# Fitting a nanobody to an archaeal winged helix protein

How can a binder cover exposed nonpolar side chains while accommodating the charged groups around them? That is the problem at this largely helical site on an archaeal ArnR1-like winged helix-turn-helix domain-containing protein, where tryptophan, valine, methionine and leucine lie among glutamates, lysines and arginines.

Target sequence: MNNRRTQYEIYWEILTYCNTPRSITQIIQRCNLNSKIGQEHVDFLVLKGYLEKTLEKERFLFTTTSAAKGYVEIFMKLYLELFQNSPEFKL

Starting nanobody: QLQLVESGGGLVQAGGSLRLSCTASGSTNIMGWFRQGPGKEREFVASILISLEITYYVDSVKGRFTISRDNAKNTLYLQMNSLKSEDTAVYYCAASRRGLGFIFPHWGKGTRVTVSS

Co-folded model of the target and the binder:
């Protein structure tokens, strides 16, 4: 099986990228996602309340909410705890 | 090809202060400081997630060290106050351009900090 990020790493990347409003196309390109998988992840994060979906000039933009900052911080702390002695380690 | 260049290390008396700098040659999303003391493994000190401005510190430096960044200069700082002999180490700047899959794939050569008692 090809190595790929876990879905939780993908969520982290999306949430850190959407610190300013981003379109689905920008998210897919920035995070190297298949458009179907990218839409599914974005839809889940909106449902979870971690992304806010807004309509601007007839396109949807997505922005990370304050509720997501807890997830981002906890996940980063977990990674640092696991890998602080081997920071170059890849999953 | 991201390059990280540290500076600001030196000899300082216990209780004193130093500020370390690390200049990056390109954009980064996560930057951090690690250190390696004599006879010890490299250990995490502090990090900053630039896009959301989230900082994290190892417990032994909380309240004494402050990580910060000047985005215009692509420069990371570590302000070290109330220094102790156990803070003696080579301090390394580390960075990631984008994500967590390679938390810190890019490393500087380090700057030496010696805290004398």
């Amino acid at each position: 099986m090809n190595n790929r990020r876990t879905q939780y790493e993908i969520y982290w990347e999306i949430l850190t990228y959407c610190n300013t409003p981003r379109s689905i196309t920008q998210i897919i390109q920035r995070c190297n996602l298949n458009s179907k998988i990218g839409q599914e992840h974005v839809d889940f994060l909106v449902l979870k309340g971690y992304l806010e979906k807004t309509l601007e000039k007839e396109r949807f933009l997505f922005t990370t909410t304050s509720a997501a900052k807890g997830y981002v911080e906890i996940f980063m702390k977990l990674y640092l705890e696991l890998f602080q002695n081997s920071p170059e380690f890849k999953l | 090809q991201l390059q990280l260049v540290e500076s600001g290390g030196g000899l300082v008396q216990a209780g004193g202060s130093l500020r370390l700098s690390c200049t990056a040659s390109g954009s980064t999303n996560i930057m951090g400081w690690f250190r390696q003391g004599p006879g010890k493994e490299r250990e995490f000190v502090a990090s900053i997630l630039i896009s959301l401005e989230i900082t994290y510190y190892v417990d032994s430096v909380k309240g004494r060290f402050t990580i910060s960044r000047d985005n215009a200069k692509n420069t990371l700082y570590l302000q070290m106050n109330s220094l102790k002999s156990e803070d003696t180490a080579v301090y390394y700047c580390a960075a990631s351009r984008r994500g967590l899959g390679f938390i810190f794939p890019h490393w500087g050569k380090g700057t030496r900090v010696t805290v004398s008692s």

All structures here are models, and their effects on binding are computed rather than measured. Numbering is sequential along each chain and follows no antibody scheme. Each variant mutates the running best, which is initially the starting nanobody.

## 1. Positions 51, 56 and 103

What happens with Ser51 to Thr, Tyr56 to Arg and Ile103 to Thr? The combination is computed to be strongly unfavorable. Originally, the binder's Ser51 hydrogen-bonds to target Asn19 and the Thr16 backbone, while its Tyr56 lies against target Lys77 and Leu80 and hydrogen-bonds to Glu81. Binder Ile103 only grazes the surface. The variant cannot be placed reliably. Arginine might repel target Lys77, but no mutation is isolated.

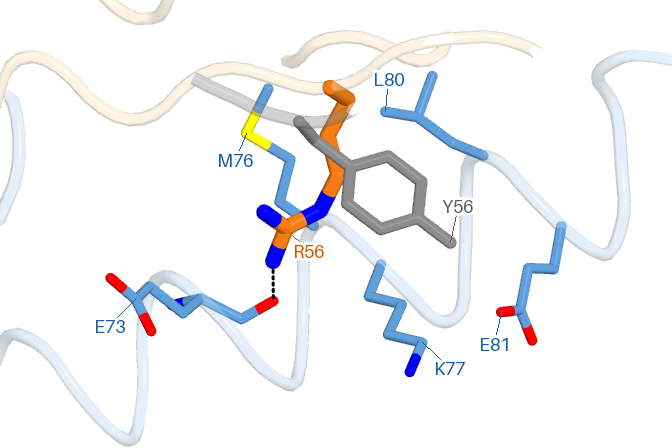
Tyr56 to Arg, with the old side chain gray, the new one orange, and target residues including Lys77, Leu80 and Glu81 blue. Each close-up shows one of several predicted models, with close polar atoms joined by dashes; the description keeps to bonds found in a majority of the models.

## 2. Positions 49, 54 and 100

How do Leu49 to Lys, Ile54 to Arg and Leu100 to Asp fare? Together they are computed to be highly unfavorable. The original side chains cover much of the target's nonpolar surface, including Trp12, Val72, Phe75 and Met76. No dependable complex emerges, plausibly because burying charges there strips away their water with little compensation.

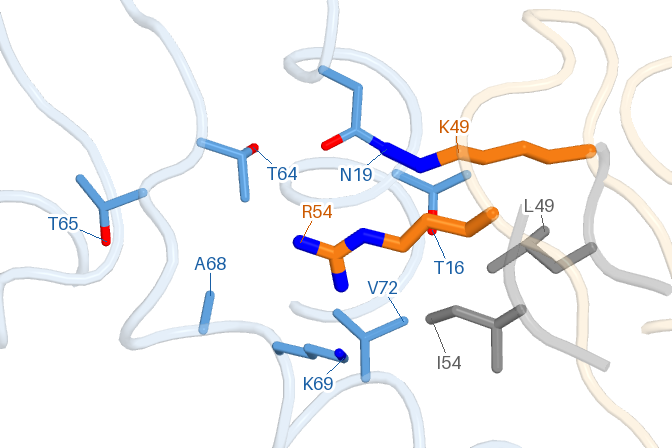
Ile54 to Arg and Leu49 to Lys, with target Thr16, Lys69 and Val72.

## 3. Positions 52, 98 and 102

What follows from Leu52 to Asp, Arg98 to Gln and Phe102 to Arg? This set is computed to be very unfavorable, and its binding geometry is unresolved. It replaces a leucine touching target Thr16, Asn19 and Val72, and removes the charge behind a salt bridge to target Glu13. Either loss could matter. Binder Phe102 has no consistent partner to lose.

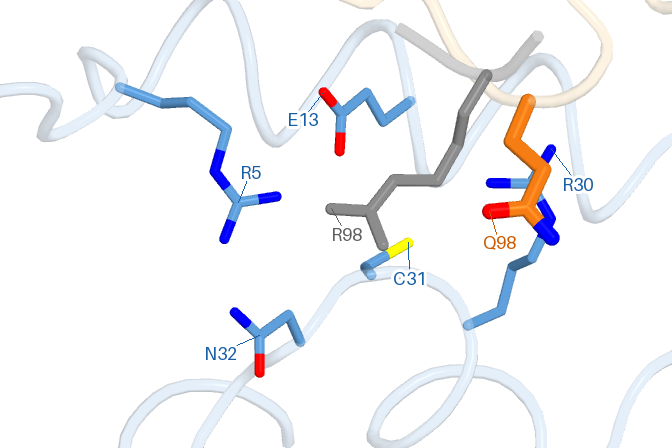
Arg98 to Gln, with target Arg5, Glu13 and Arg30.

## 4. Position 100

What does Leu100 to Tyr do? Its effect is computed to be about neutral, so leucine stays. Leucine rests against target Trp12, Phe75 and Tyr79, whereas tyrosine contacts target Arg5 and Glu13 and hydrogen-bonds to both. Binder Phe102 also gains contact with target Met76. The new interactions seem to offset the lost aromatic neighbors.

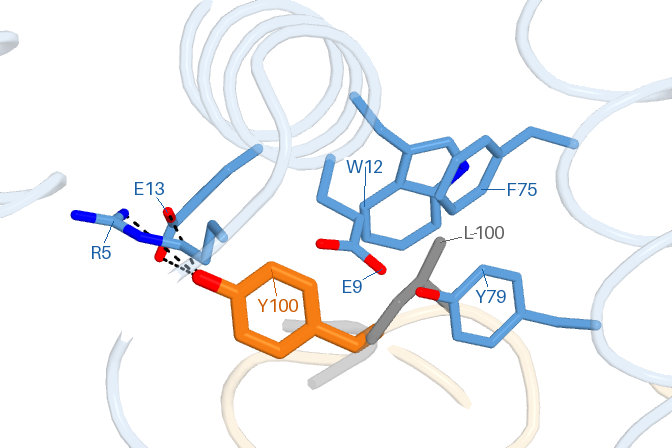
Leu100 to Tyr, with target Arg5, Trp12, Glu13, Phe75 and Tyr79.

## 5. Positions 49 and 52

What about Leu49 to Ile with Leu52 to Arg? The pair is computed to be sharply unfavorable, with no trustworthy placement. Isoleucine moves a branch closer to the backbone at a position facing target Trp12, Thr16 and Met76. Arginine introduces charge where leucine meets target Val72. That is the larger chemical change, but the effects cannot be separated.

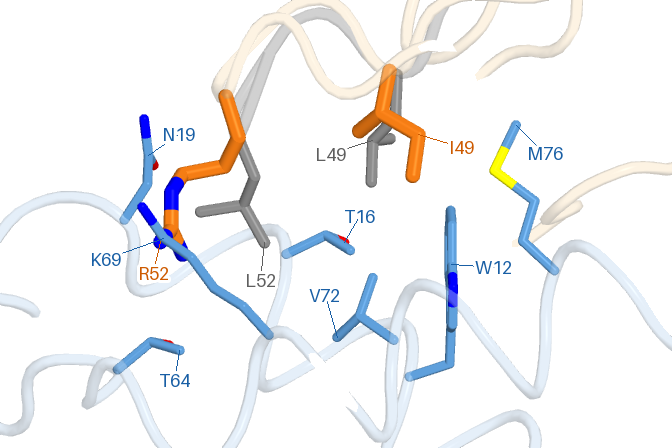
Leu52 to Arg and Leu49 to Ile, overlaid on the earlier pose, with target Trp12, Thr16, Val72 and Met76.

## 6. Positions 49, 98 and 102

How does the design respond to Leu49 to Asn, Arg98 to Leu and Phe102 to Tyr? The result is computed to be strongly unfavorable. No reliable structure is available, but leucine cannot form the salt bridge to target Glu13, and the small, polar asparagine may cover target Trp12 poorly.

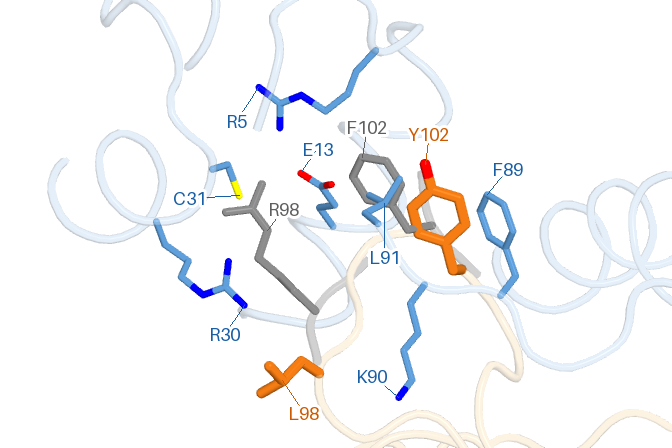
Arg98 to Leu and Phe102 to Tyr, with target Glu13, Arg30, Phe89 and Lys90.

## 7. Position 54

What is the effect of Ile54 to Lys? This single mutation is computed to be highly unfavorable. Isoleucine sits against target Val72 and Glu73. Lysine could in principle pair with that glutamate, yet the variant finds no convincing fit. The position probably needs nonpolar bulk more than a complementary charge.

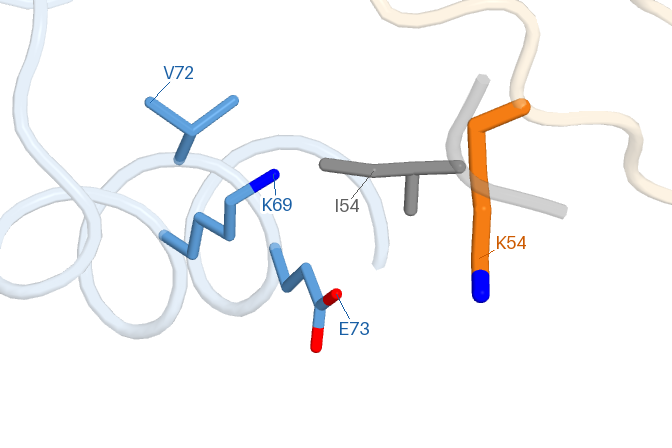
Ile54 to Lys, with target Lys69, Val72 and Glu73.

## 8. Position 100

How does Leu100 to Phe compare? It is computed to be roughly neutral and is not kept. Like tyrosine, phenylalanine leaves target Trp12, Phe75 and Tyr79, here settling against Arg5, Glu9 and Glu13. The similar outcomes suggest that tyrosine's hydrogen bonds add little net benefit.

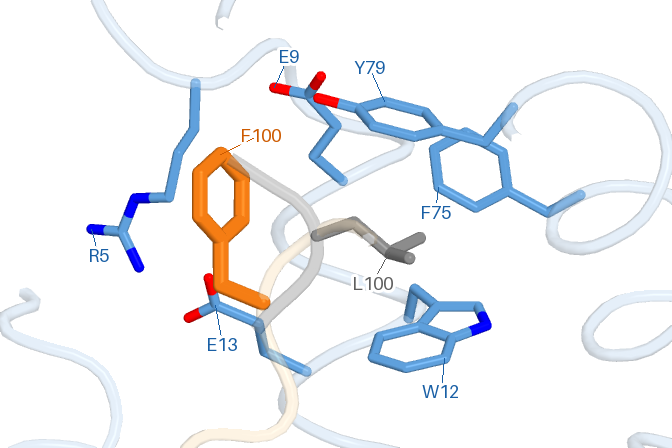
Leu100 to Phe, with target Arg5, Glu9, Trp12 and Glu13.

## 9. Position 98

What comes of Arg98 to Tyr? The exchange is computed to be very unfavorable. Arginine forms a salt bridge with target Glu13 and hydrogen-bonds to the target's Arg30 backbone, while the tyrosine variant has no well-defined position. Those interactions apparently outweigh repulsion from nearby target Arg5 and Arg30.

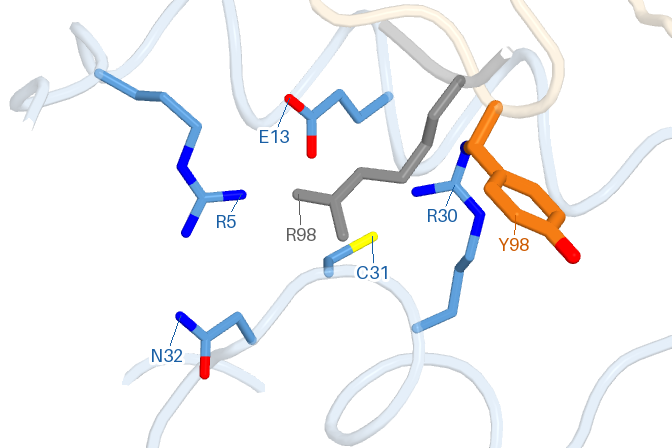
Arg98 to Tyr, with target Arg5, Glu13 and Arg30.

## 10. Position 49

What does Leu49 to Gln do? It is computed to be favorable, and the variant becomes the running best. Glutamine keeps contact with target Trp12 and Thr16 but gives up Met76. Elsewhere, binder Asn29, Ile30 and Arg98 gain close contacts with target Trp12, Met76 and Glu13, respectively. An uncharged amide may suit this partly polar spot and let the neighboring loops settle.

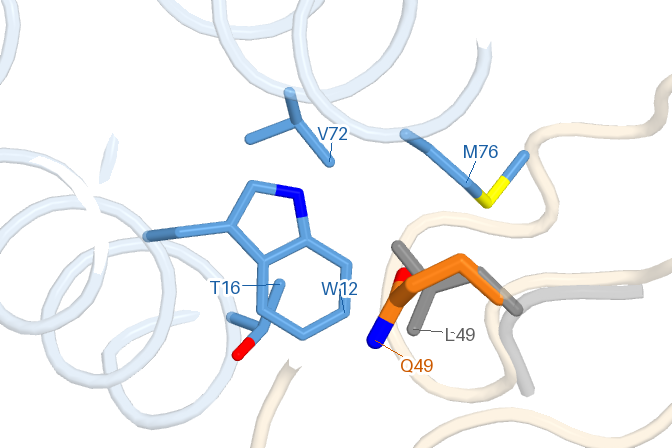
Leu49 to Gln, with target Trp12, Thr16, Val72 and Met76.

## 11. Position 52

With Gln49 in the binder, how does Leu52 to Asn fare? It is computed to be sharply unfavorable, leaving the arrangement of the complex uncertain. Asparagine resembles leucine in shape but is polar. Although leucine's target neighbors include Thr16 and Asn19, its nonpolar contact with Val72 may matter more.

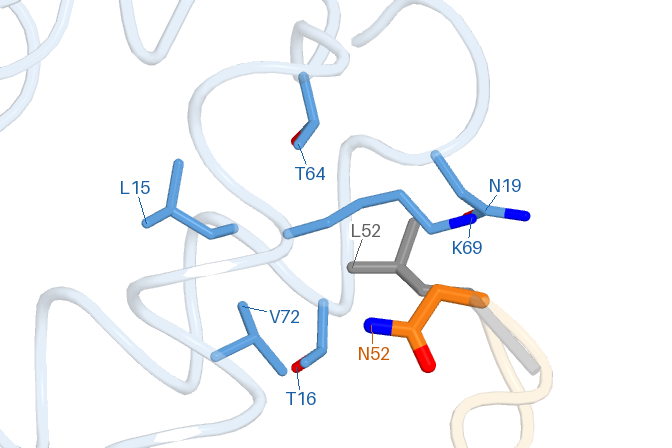
Leu52 to Asn, overlaid on the earlier pose, with target Thr16, Asn19 and Val72.

## 12. Positions 52 and 102

What happens when Leu52 to Phe accompanies Phe102 to Asn? The pair is computed to be favorable, and both are carried forward. The new ring retains target Val72 and trades Thr16 and Asn19 for Thr64 and Lys69. Binder Asn102 reaches target Lys90. Binder Gln49 and Ile54 also gain contact with target Met76, as does binder Ile103 with target Leu80. Fuller coverage of the helix may explain the gain, though neither mutation can be credited alone.

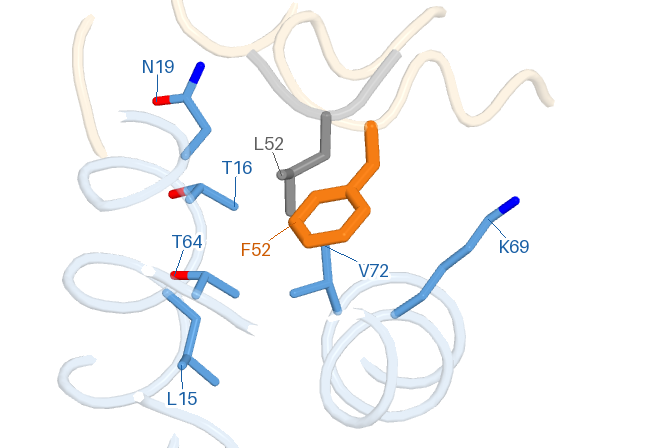
Leu52 to Phe, with target Thr16, Asn19, Thr64, Lys69 and Val72.

## 13. Positions 29 and 101

What about Asn29 to Leu with Gly101 to Val? This variant is computed to be strongly unfavorable. Asparagine touches target Trp12 and hydrogen-bonds to Thr16, whereas leucine merely brushes them. Valine meets target Glu9, and binder Phe52 adds target Ala68. However, binder Ser51 loses its hydrogen bond to the target's Thr16 backbone, and binder Arg98 loses its packing and salt bridge with target Glu13. The polar losses probably outweigh the gains.

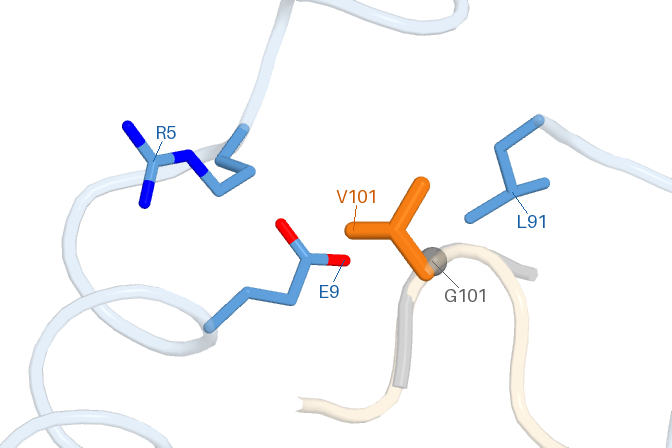
Gly101 to Val, with target Arg5, Glu9 and Leu91.

## 14. Positions 29, 98 and 100

How do Asn29 to Trp, Arg98 to Ile and Leu100 to Phe combine? Their joint effect is computed to be highly unfavorable, and the modelled orientation is unreliable. They replace the side chains that bond to target Thr16 and Glu13. Since phenylalanine alone is about neutral in an earlier background, the other two mutations are likelier causes.

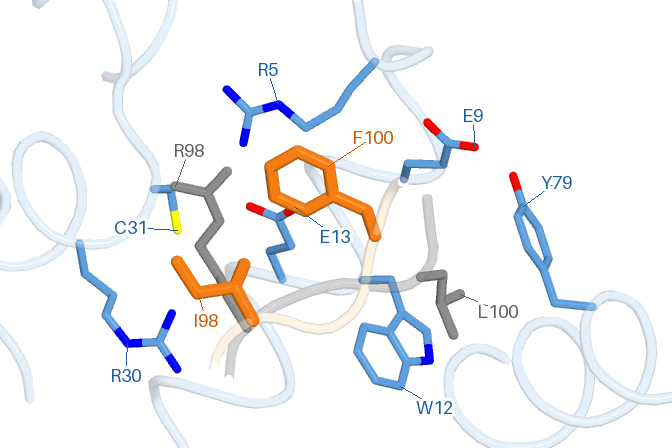
Leu100 to Phe and Arg98 to Ile, overlaid on the earlier pose, with target Trp12, Glu13, Arg30 and Tyr79.

## 15. Positions 53, 97 and 103

What follows from Glu53 to Gly, Arg97 to Glu and Ile103 to Met? The set is computed to be favorable, and all three join the running best. Methionine keeps isoleucine's contacts with target Tyr79 and Leu80 and adds a hydrogen bond between its backbone and that of target Pro87. Binder position 53 has no persistent contact before or after, and position 97 keeps its backbone hydrogen bond to target Arg30. Glutamate may suit that positive neighborhood, but the contributions are not separable.

As in variant 13, binder Ser51 loses its bond to target Thr16, and binder Arg98 loses its packing against target Glu13. Here, however, the salt bridge survives, hinting that it matters more.

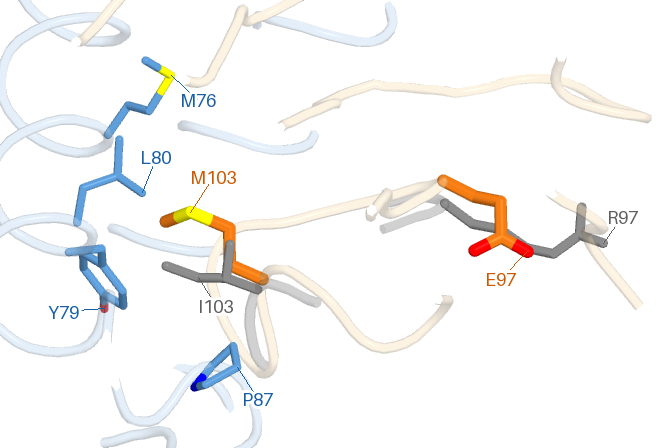
Ile103 to Met and Arg97 to Glu, with target Tyr79, Leu80 and Pro87.

## 16. Position 100

What is the effect of Leu100 to Met? It is computed to be unfavorable, so leucine remains. Methionine touches the same target residues, Trp12, Phe75, Met76 and Tyr79, and its backbone even adds a hydrogen bond to Tyr79. The contacts do not explain this result.

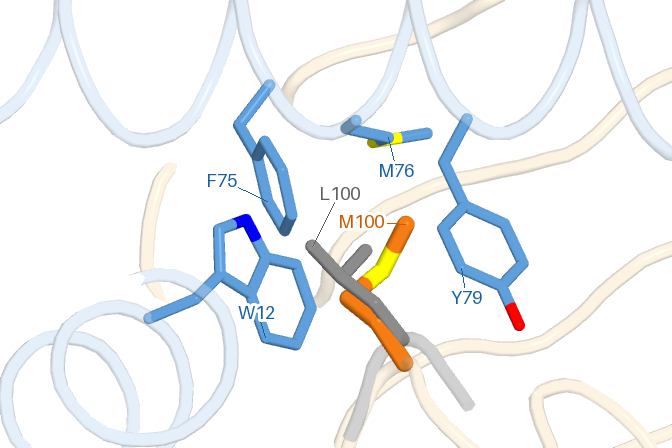
Leu100 to Met, with target Trp12, Phe75, Met76 and Tyr79.

## 17. Position 52

How does Phe52 to Arg fare? The mutation is computed to be very unfavorable, with no credible docking arrangement. Phenylalanine covers target Thr64, Ala68, Lys69 and Val72. Arginine would likely place positive charge on nonpolar surface beside a lysine, consistent with the poor outcomes of other variants carrying polar residues here.

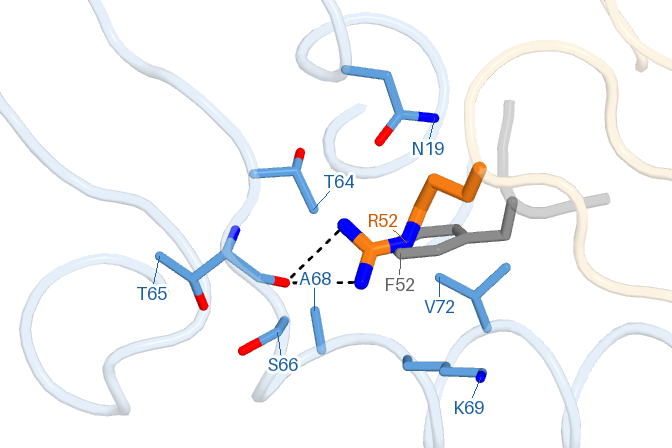
Phe52 to Arg, with target Thr64, Ala68, Lys69 and Val72.

## The resulting design

Variant 15 is the overall best. It carries Leu49 to Gln, Leu52 to Phe, Glu53 to Gly, Arg97 to Glu, Phe102 to Asn and Ile103 to Met. It is computed to be far more favorable than the start, with moderate confidence in the predicted interface.

Final sequence: QLQLVESGGGLVQAGGSLRLSCTASGSTNIMGWFRQGPGKEREFVASIQISFGITYYVDSVKGRFTISRDNAKNTLYLQMNSLKSEDTAVYYCAASERGLGNMFPHWGKGTRVTVSS

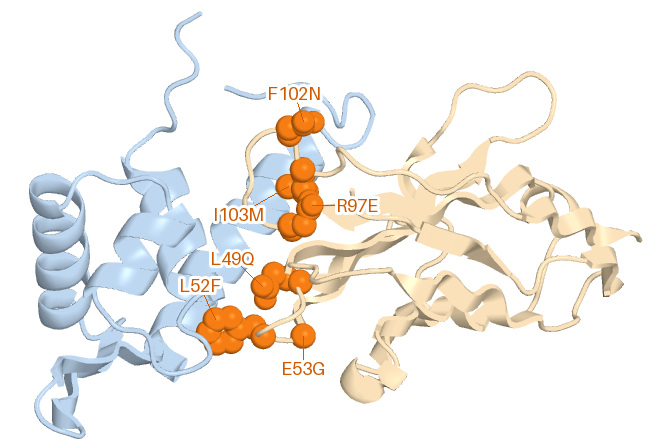
The final complex, with the target pale blue, the binder pale orange and the mutated side chains as orange spheres.

## What this target wants from a binder

The predictions favor nonpolar coverage of the helices: binder Phe52 and Ile54 around target Val72, and binder Leu100 against target Trp12, Phe75, Met76 and Tyr79. Binder Phe44, Tyr56, Met103 and Phe104 surround target Leu80, though their individual contributions are untested.

They also favor selected polar residues. Glutamine is preferred over leucine at binder position 49, and binder Arg98 supplies the salt bridge to target Glu13. Binder Asn29, which hydrogen-bonds to target Thr16, appears worth keeping, although it is only changed in combinations.

The models argue against charged or small polar side chains at binder position 52, lysine at 54, and removal of the arginine at 98. At position 100, aromatic rings bring no predicted gain and methionine is unfavorable, so an extra hydrogen bond alone is not enough reason to keep a mutation.